Substitutions in a minibinder against a Finegoldia acyltransferase

The target is a 1-acyl-sn-glycerol-3-phosphate acyltransferase from Finegoldia, or possibly one domain of it: MFYRFARFLMKIVFTIKYKLDIHGNTRLPETPLVICANHINLWDPILLAIIFDRPIRFMAKKELFENKILGFLLYKFGAFPVDRENVNVKTIKDAIKLVKNNEVLGIFPEGTRVKTVSEENMKTGVAMIASRADADVIPVFIKSDYKFRSTVEVFIREKIAISNFDDVSKDIKNKEITKAIYKNIYKVN

The starting binder has 66 residues: GPSPKFIALMRVLKLAKDFEQYKKDREEARKKLKGFTKKDLKEIKEDEEFDDDMPLLLRQQFKALQ

In silico complex, binder last:
């Protein structure tokens, strides 16, 4: 697999095109993890893949794989296509198994690229995946206009320990996890 | 055109139908097994846990539309 080569090339490309300003810890623990980020540009998965020290398996809209350049990079980075209009149960099950097998899953819980902050944009499926896989969540906030030589800021937030929710009733657990993710991505009270 | 709330409802109902079909397909695949390995038994346990979680997810998504 040519993952490391593609990552190296894309790191060079991004460093030439942008000023990368990374806040927080890019070293990921060797445990089950879900990376949750806001989504502002179609290249966000590649950006996150080059800054973290573990490979991230992103769930990406299948339409992105139709772009020859981006689609090729997404395959090399181990992303897999999902139909956002027809999310199926097998996709959710497979995501849980991937994380239980100590791989890092990348998800944009808002489901699309958004320019506004809203708790309603958060997808509740992420919480179920993290909870069932017993995986901690690392919230990430991306701030950029993606213009040539502009600053791309990435804020890697403190890890949300999934065990913090062990005492939360099952009826509200997924909602509470989702709320915590949203609040930590955007740093809202 | 259909409202955003109606579209969201249809997505929840479609996921619920897919869940029932997924369970049916899984049961049929298991009938074709000639005994269960240790790996098969682990997968069955994981599937039972998943099957407990999906109704809660669906209920929460349905309540969010009200």
């Amino acid at each position: 697999m040519f993952y490391r080569f593609a990552r190296f090339l894309m790191k060079i490309v991004f460093t030439i095109k942008y000023k990368l300003d990374i806040h927080g810890n890019t070293r990921l623990p060797e445990t089950p993890l879900v990376i949750c980020a806001n989504h502002i540009n179609l290249w966000d998965p590649i950006l996150l893949a080059i800054i973290f020290d573990r490979p991230i398996r992103f769930m990406a809209k299948k339409e992105l794989f139709e772009n020859k350049i981006l689609g090729f990079l997404l395959y090399k980075f181990g992303a897999f296509p999902v139909d956002r209009e027809n999310v199926n149960v097998k996709t959710i099950k497979d995501a849980i198994k991937l994380v239980k097998n100590n791989e890092v899953l990348g998800i944009f819980p808002e489901g699309t690229r958004v320019k506004t902050v809203s708790e309603e944009n958060m997808k509740t499926g992420v919480a179920m995946i993290a909870s069932r896989a017993d995986a901690d969540v690392i919230p990430v906030f991306i701030k950029s206009d993606y213009k040539f030589r502009s600053t791309v800021e990435v804020f890697i937030r403190e890890k949300i320990a999934i065990s913090n929710f062990d005492d939360v009733s099952k009826d509200i657990k997924n909602k509470e996890i989702t709320k915590a993710i949203y609040k930590n991505i955007y740093k809202v009270n | 055109g259909p409202s955003p709330k109606f579209i969201a409802l249809m997505r929840v109902l479609k996921l619920a139908k897919d869940f029932e079909q997924y369970k049916k397909d899984r049961e049929e695949a298991r009938k074709k097994l000639k005994g269960f390995t240790k790996k098969d038994l682990k997968e069955i346990k994981e599937d039972e846990e998943f099957d407990d979680d999906m109704p809660l997810l669906l209920r929460q998504q349905f309540k969010a539309l009200q």

The binder's first helix lies along the target's E85 to N88 loop and neighboring V89. Its second helix crosses the target's I92, I96, T124 and M128, among charged residues including K93, R132, K170 and D171. All structures and binding outcomes here are computed, and none is measured. Substitutions always belong to the binder, and each round builds on the working design, meaning the best so far.

Round 1 is D47W/E49Y/D53L. All three original residues form salt bridges to the target: D47 with K93, E49 with K100 and R132, and D53 with R132 and K170. Versus the working design, this variant is predicted to be a far weaker binder. It has no reliable pose, though stripping three acids from a basic surface is a plausible cause.

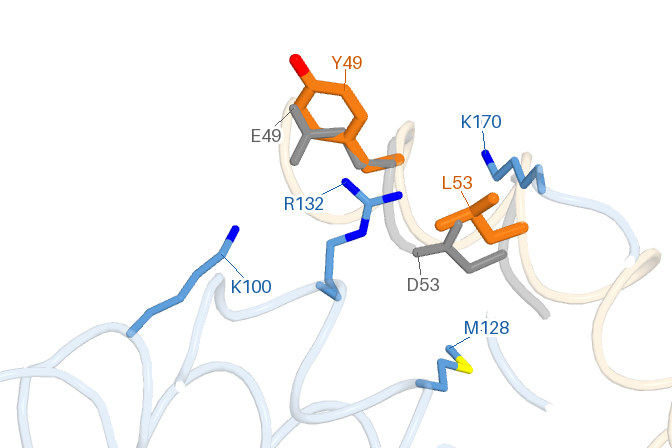
D53L and E49Y near target K100, M128, R132 and K170, with old side chains gray, new ones orange and target residues blue. Here and below, any dashes link polar atoms that lie close in one sampled model; some don't hold up in repeat predictions, and the text doesn't count them.

Round 2 tries R11Y/L56V/Q60N. On the target, R11 pairs with E85, L56 rests against K170, and Q60 hydrogen bonds to the D171 backbone. The variant is expected to bind much worse. Its placement is uncertain, and the lost charge cannot be separated from the two shortened side chains.

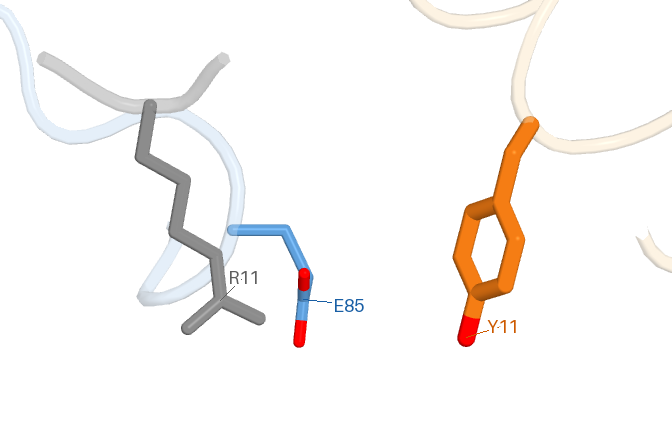
R11Y beside target E85.

Round 3 is R11K alone, changing the partner of target E85. The computed outcome is strongly negative for binding, with no dependable pose. Lysine keeps the charge, so I infer that arginine's reach or its broad hydrogen-bonding head matters here.

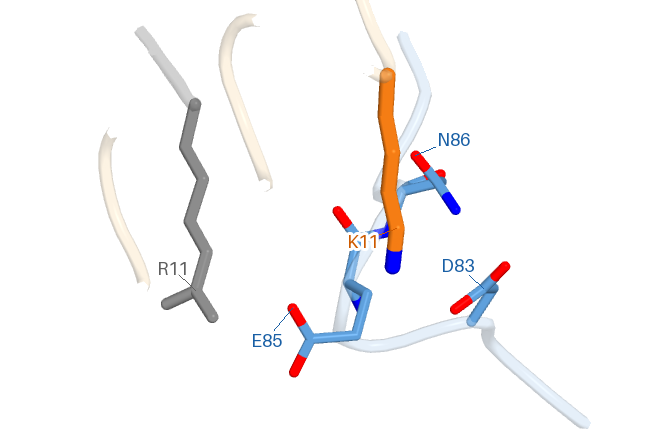
R11K with target D83, E85 and N86.

Round 4 combines F19L/E49N. F19 touches target V89, while E49 bridges to target K100 and R132. Introduce these and you get a steep decline in predicted binding. The complex is too uncertain to read, and either the missing ring or the missing charge could be responsible.

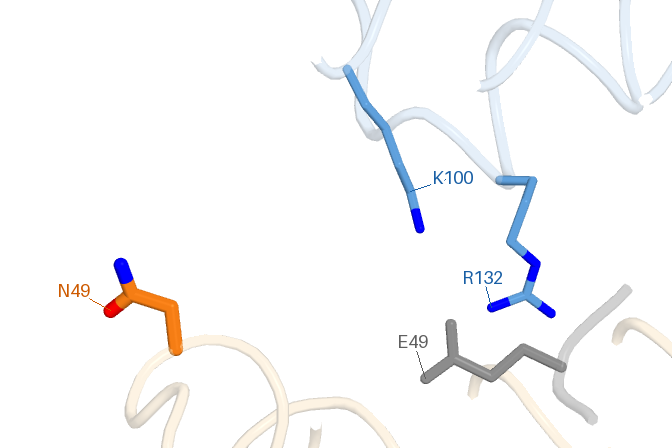
E49N near target K100 and R132.

Round 5 brings K14E/L15Y/F19I. K14 hydrogen bonds to target N86, while L15 and F19 lean on target N88 and V89. Together the substitutions sharply lower predicted affinity. No clear pose emerges. An acid near target E85 may be unwelcome, but both hydrophobic contacts change too.

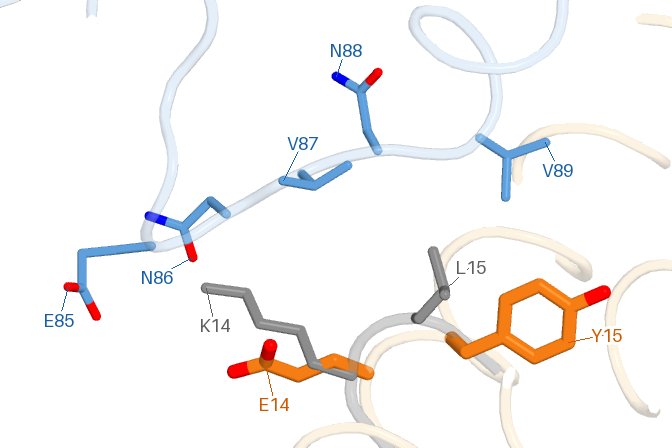
L15Y and K14E along the target stretch from E85 to V89.

Round 6 is K14R/Q60D, replacing the hydrogen-bond partners of target N86 and the D171 backbone. With these, the complex is expected to be more stable. R14 now bonds to the target's E85 backbone, and D60 sits against T124. Binder R59 takes over the D171 backbone bond, and binder Y22 gains contact with target K93. Arginine may grip the loop better, and an acid may suit the nearby lysines, but neither is tested alone. Both enter the working design.

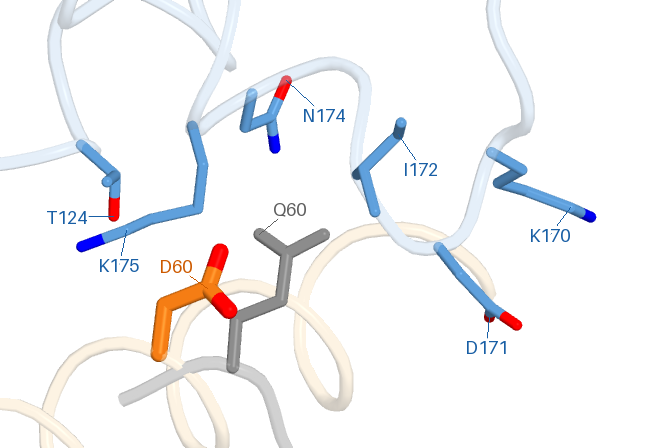
Q60D among target T124, K170, D171 and K175.

Round 7 tries R14H/L56Q, where R14 holds the target's E85 backbone and L56 touches its K170. Against the updated working design, this is predicted to be a much weaker binder. There is no trustworthy pose to inspect. Histidine may be too short for the loop, and glutamine gives up a nonpolar contact.

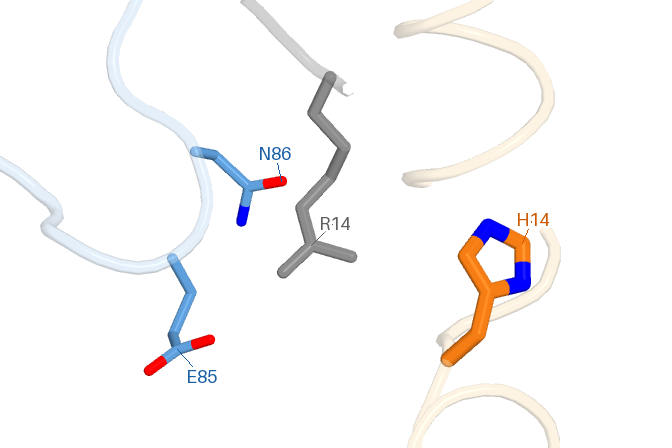
R14H beside target E85 and N86.

Round 8 is F19M, at the ring touching target V89. This variant is predicted to bind far worse and cannot be placed reliably. Methionine is also hydrophobic, so the phenyl ring's size and rigidity seem to count, which fits the leucine and isoleucine variants too.

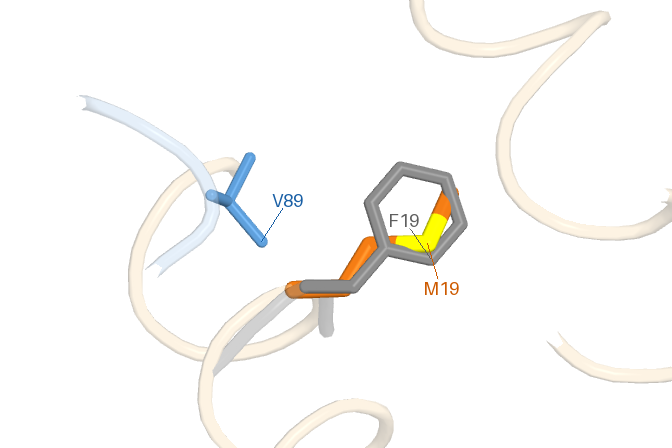
F19M next to target V89.

Round 9 pairs D53Y/R59K. D53 touches target M128 and pairs with R132, while R59 holds target D171 by both backbone and side chain. The computed effect on binding is heavily negative. Without a settled pose, I can only suspect the lost acid, the lost arginine geometry, or both.

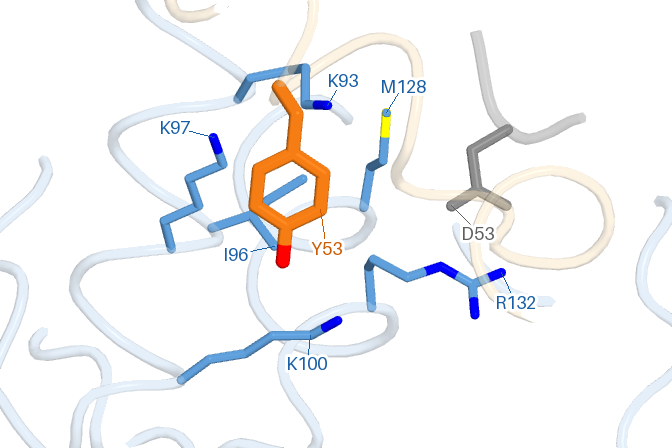
D53Y with target residues including K100, M128 and R132.

Round 10 is R11Y/F50W. R11 pairs with target E85, although it also lies near the like-charged R84. F50 nestles among target V89, I92, K93, I96 and M128. What you get is a large drop in predicted binding and an unresolved pose. Tryptophan might crowd that patch, but losing R11 could be enough by itself.

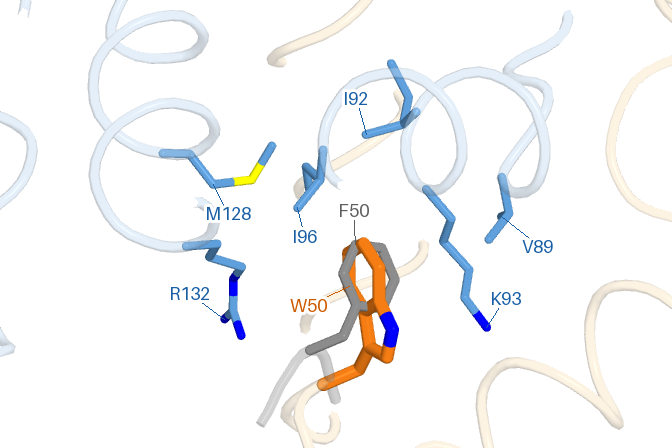
F50W among target V89, I92, K93, I96 and M128.

Round 11 makes R11D/R14K/Y22D. Both arginines engage target E85, and Y22 touches target V89 and hydrogen bonds to K93. The set greatly reduces predicted affinity, leaving no credible pose. D11 would likely repel E85, although the other substitutions may contribute.

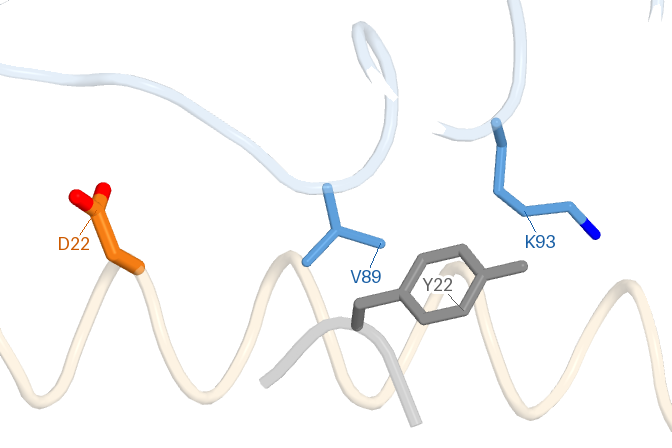
Y22D near target V89 and K93.

Round 12 is R14A/R26T. R14 bonds to the target's E85 backbone, and R26 has no lasting target contact. The complex is expected to be far less stable, and its arrangement is unclear. Alanine cannot make that side-chain bond, but R26 might also matter to the binder's own fold.

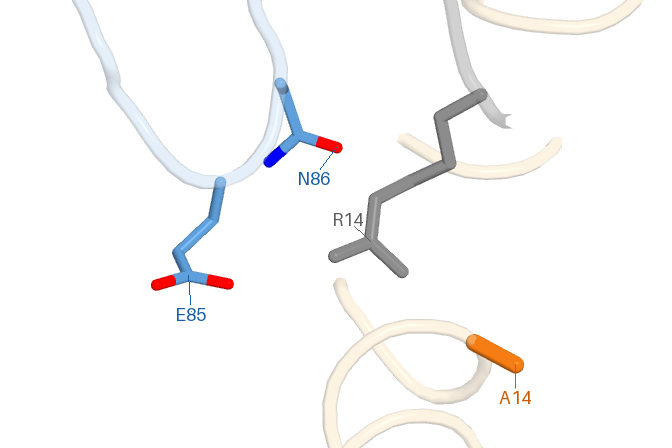
R14A by target E85 and N86.

Round 13 tries L15V/Y22I/D60L. L15 contacts target N88 and I92, Y22 contacts V89 and K93, and D60 contacts T124. Compared with the working design, the variant is modelled as a much weaker binder. It yields no firm pose. Valine and isoleucine reach less far and suit helices less well than leucine, though no single culprit is isolated.

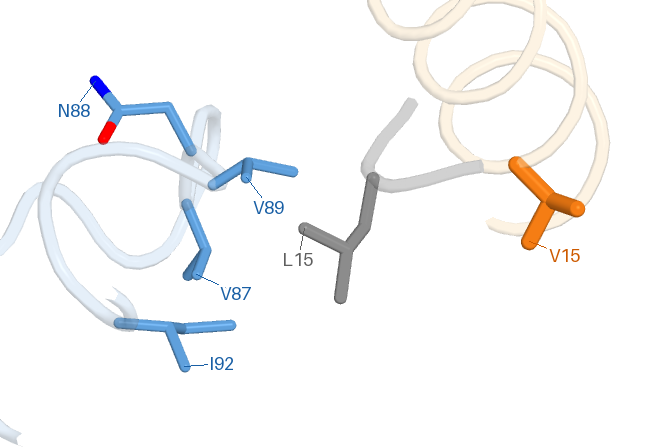
L15V with target V87, N88, V89 and I92.

Round 14 is P55E, at a second-helix position with no persistent target contact. The variant is predicted to bind better. E55 makes no steady contact either, while target R132 trades a close contact with binder E49 for one with D53. The contacts hardly explain the gain. Removing proline may steady the helix, or the added negative charge may suit this basic surface. P55E joins the working design.

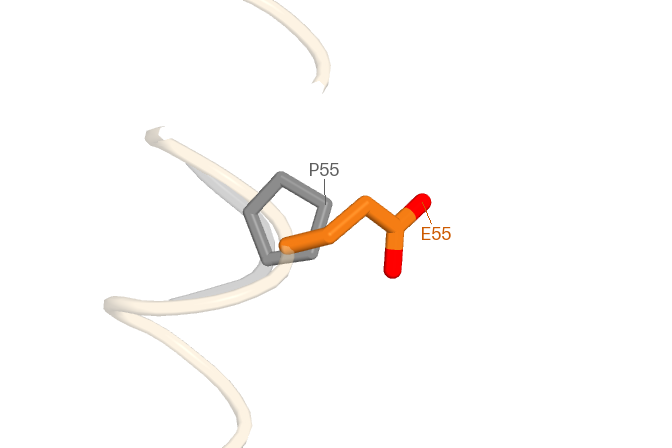
P55E, with no target residue close enough to draw.

Round 15 combines F19V/D53W. F19 touches target V89, and D53 lies against target M128 and R132 while forming salt bridges to R132 and K170. The computed outcome is strongly negative for binding. V19 still reaches V89, and W53 spreads over target M128, S131, R132, K170 and N174. However, both salt bridges disappear, as does binder R14's bond to the E85 backbone. Broader contact apparently fails to make up for those losses and the missing phenyl ring.

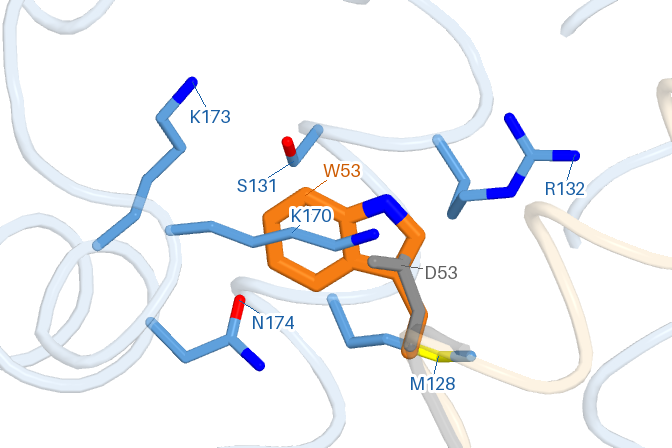
W53 from the D53W substitution among target M128, S131, R132, K170 and N174.

Round 16 is E46D/D52E/K63E. E46 only grazes target R132, D52 only brushes target K170, and K63 has no regular partner. Introduce these and predicted binding improves. Each new acid forms a salt bridge: D46 with R132, E52 with K170, and E63 with target K175. Binder L15 also picks up contact with target I92, while binder R11 and R59 come near the like-charged target K123 and K175. The bridges likely outweigh that repulsion, though the credit is shared. All three substitutions are kept.

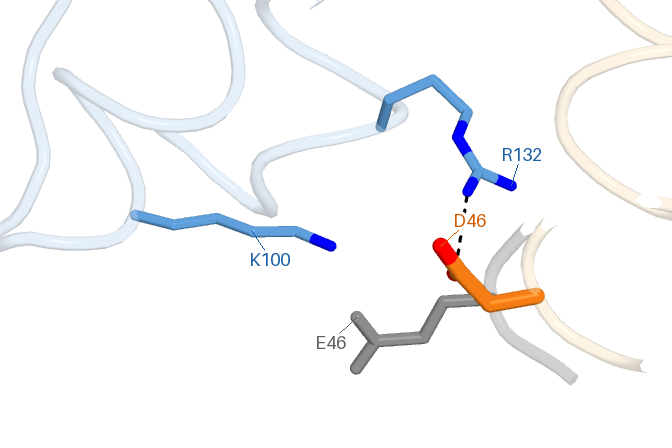
E46D near target K100 and R132.

The best design overall carries K14R/E46D/D52E/P55E/Q60D/K63E. It has a confidently modelled interface and is predicted to bind far better than the start. Its sequence is: GPSPKFIALMRVLRLAKDFEQYKKDREEARKKLKGFTKKDLKEIKDDEEFDEDMELLLRDQFEALQ

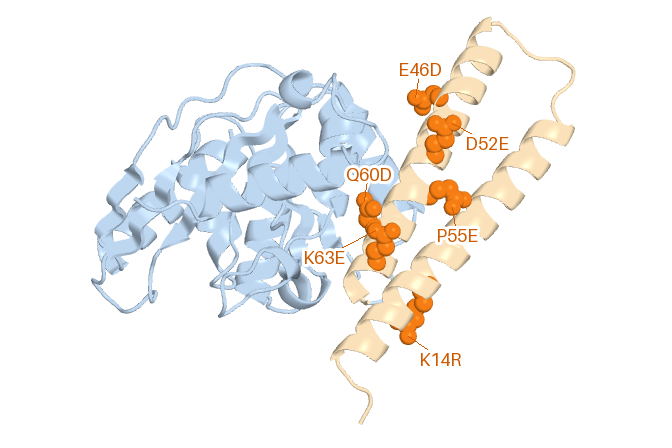
The final complex, with the target pale blue, the binder pale orange and side chains that differ from the start as orange spheres.

So what does this target want? The predictions favor a hydrophobic center with well-placed charges around it. Binder F50 covers the target's V89, I92, I96 and M128, supported by L15, M54 and L57, while F19 and Y22 flank V89. At the target's E85, they favor arginines at binder positions 11 and 14. The evidence for R11 and F19 is the most direct, since a mild substitution at either is enough to lower predicted binding sharply.

Along the second helix, the predictions favor acids facing the target's basic residues: D47 for K93, D46 and D53 for R132, E52 and D53 for K170, and D60 and E63 for K175. Binder R59 serves the target's acidic D171, and position 55 does better with glutamate than proline. Going by the predictions, avoid replacing R11 or F19, shortening R14, or trading D53 for a bulky neutral side chain, bearing in mind that the last two warnings rest on combined substitutions.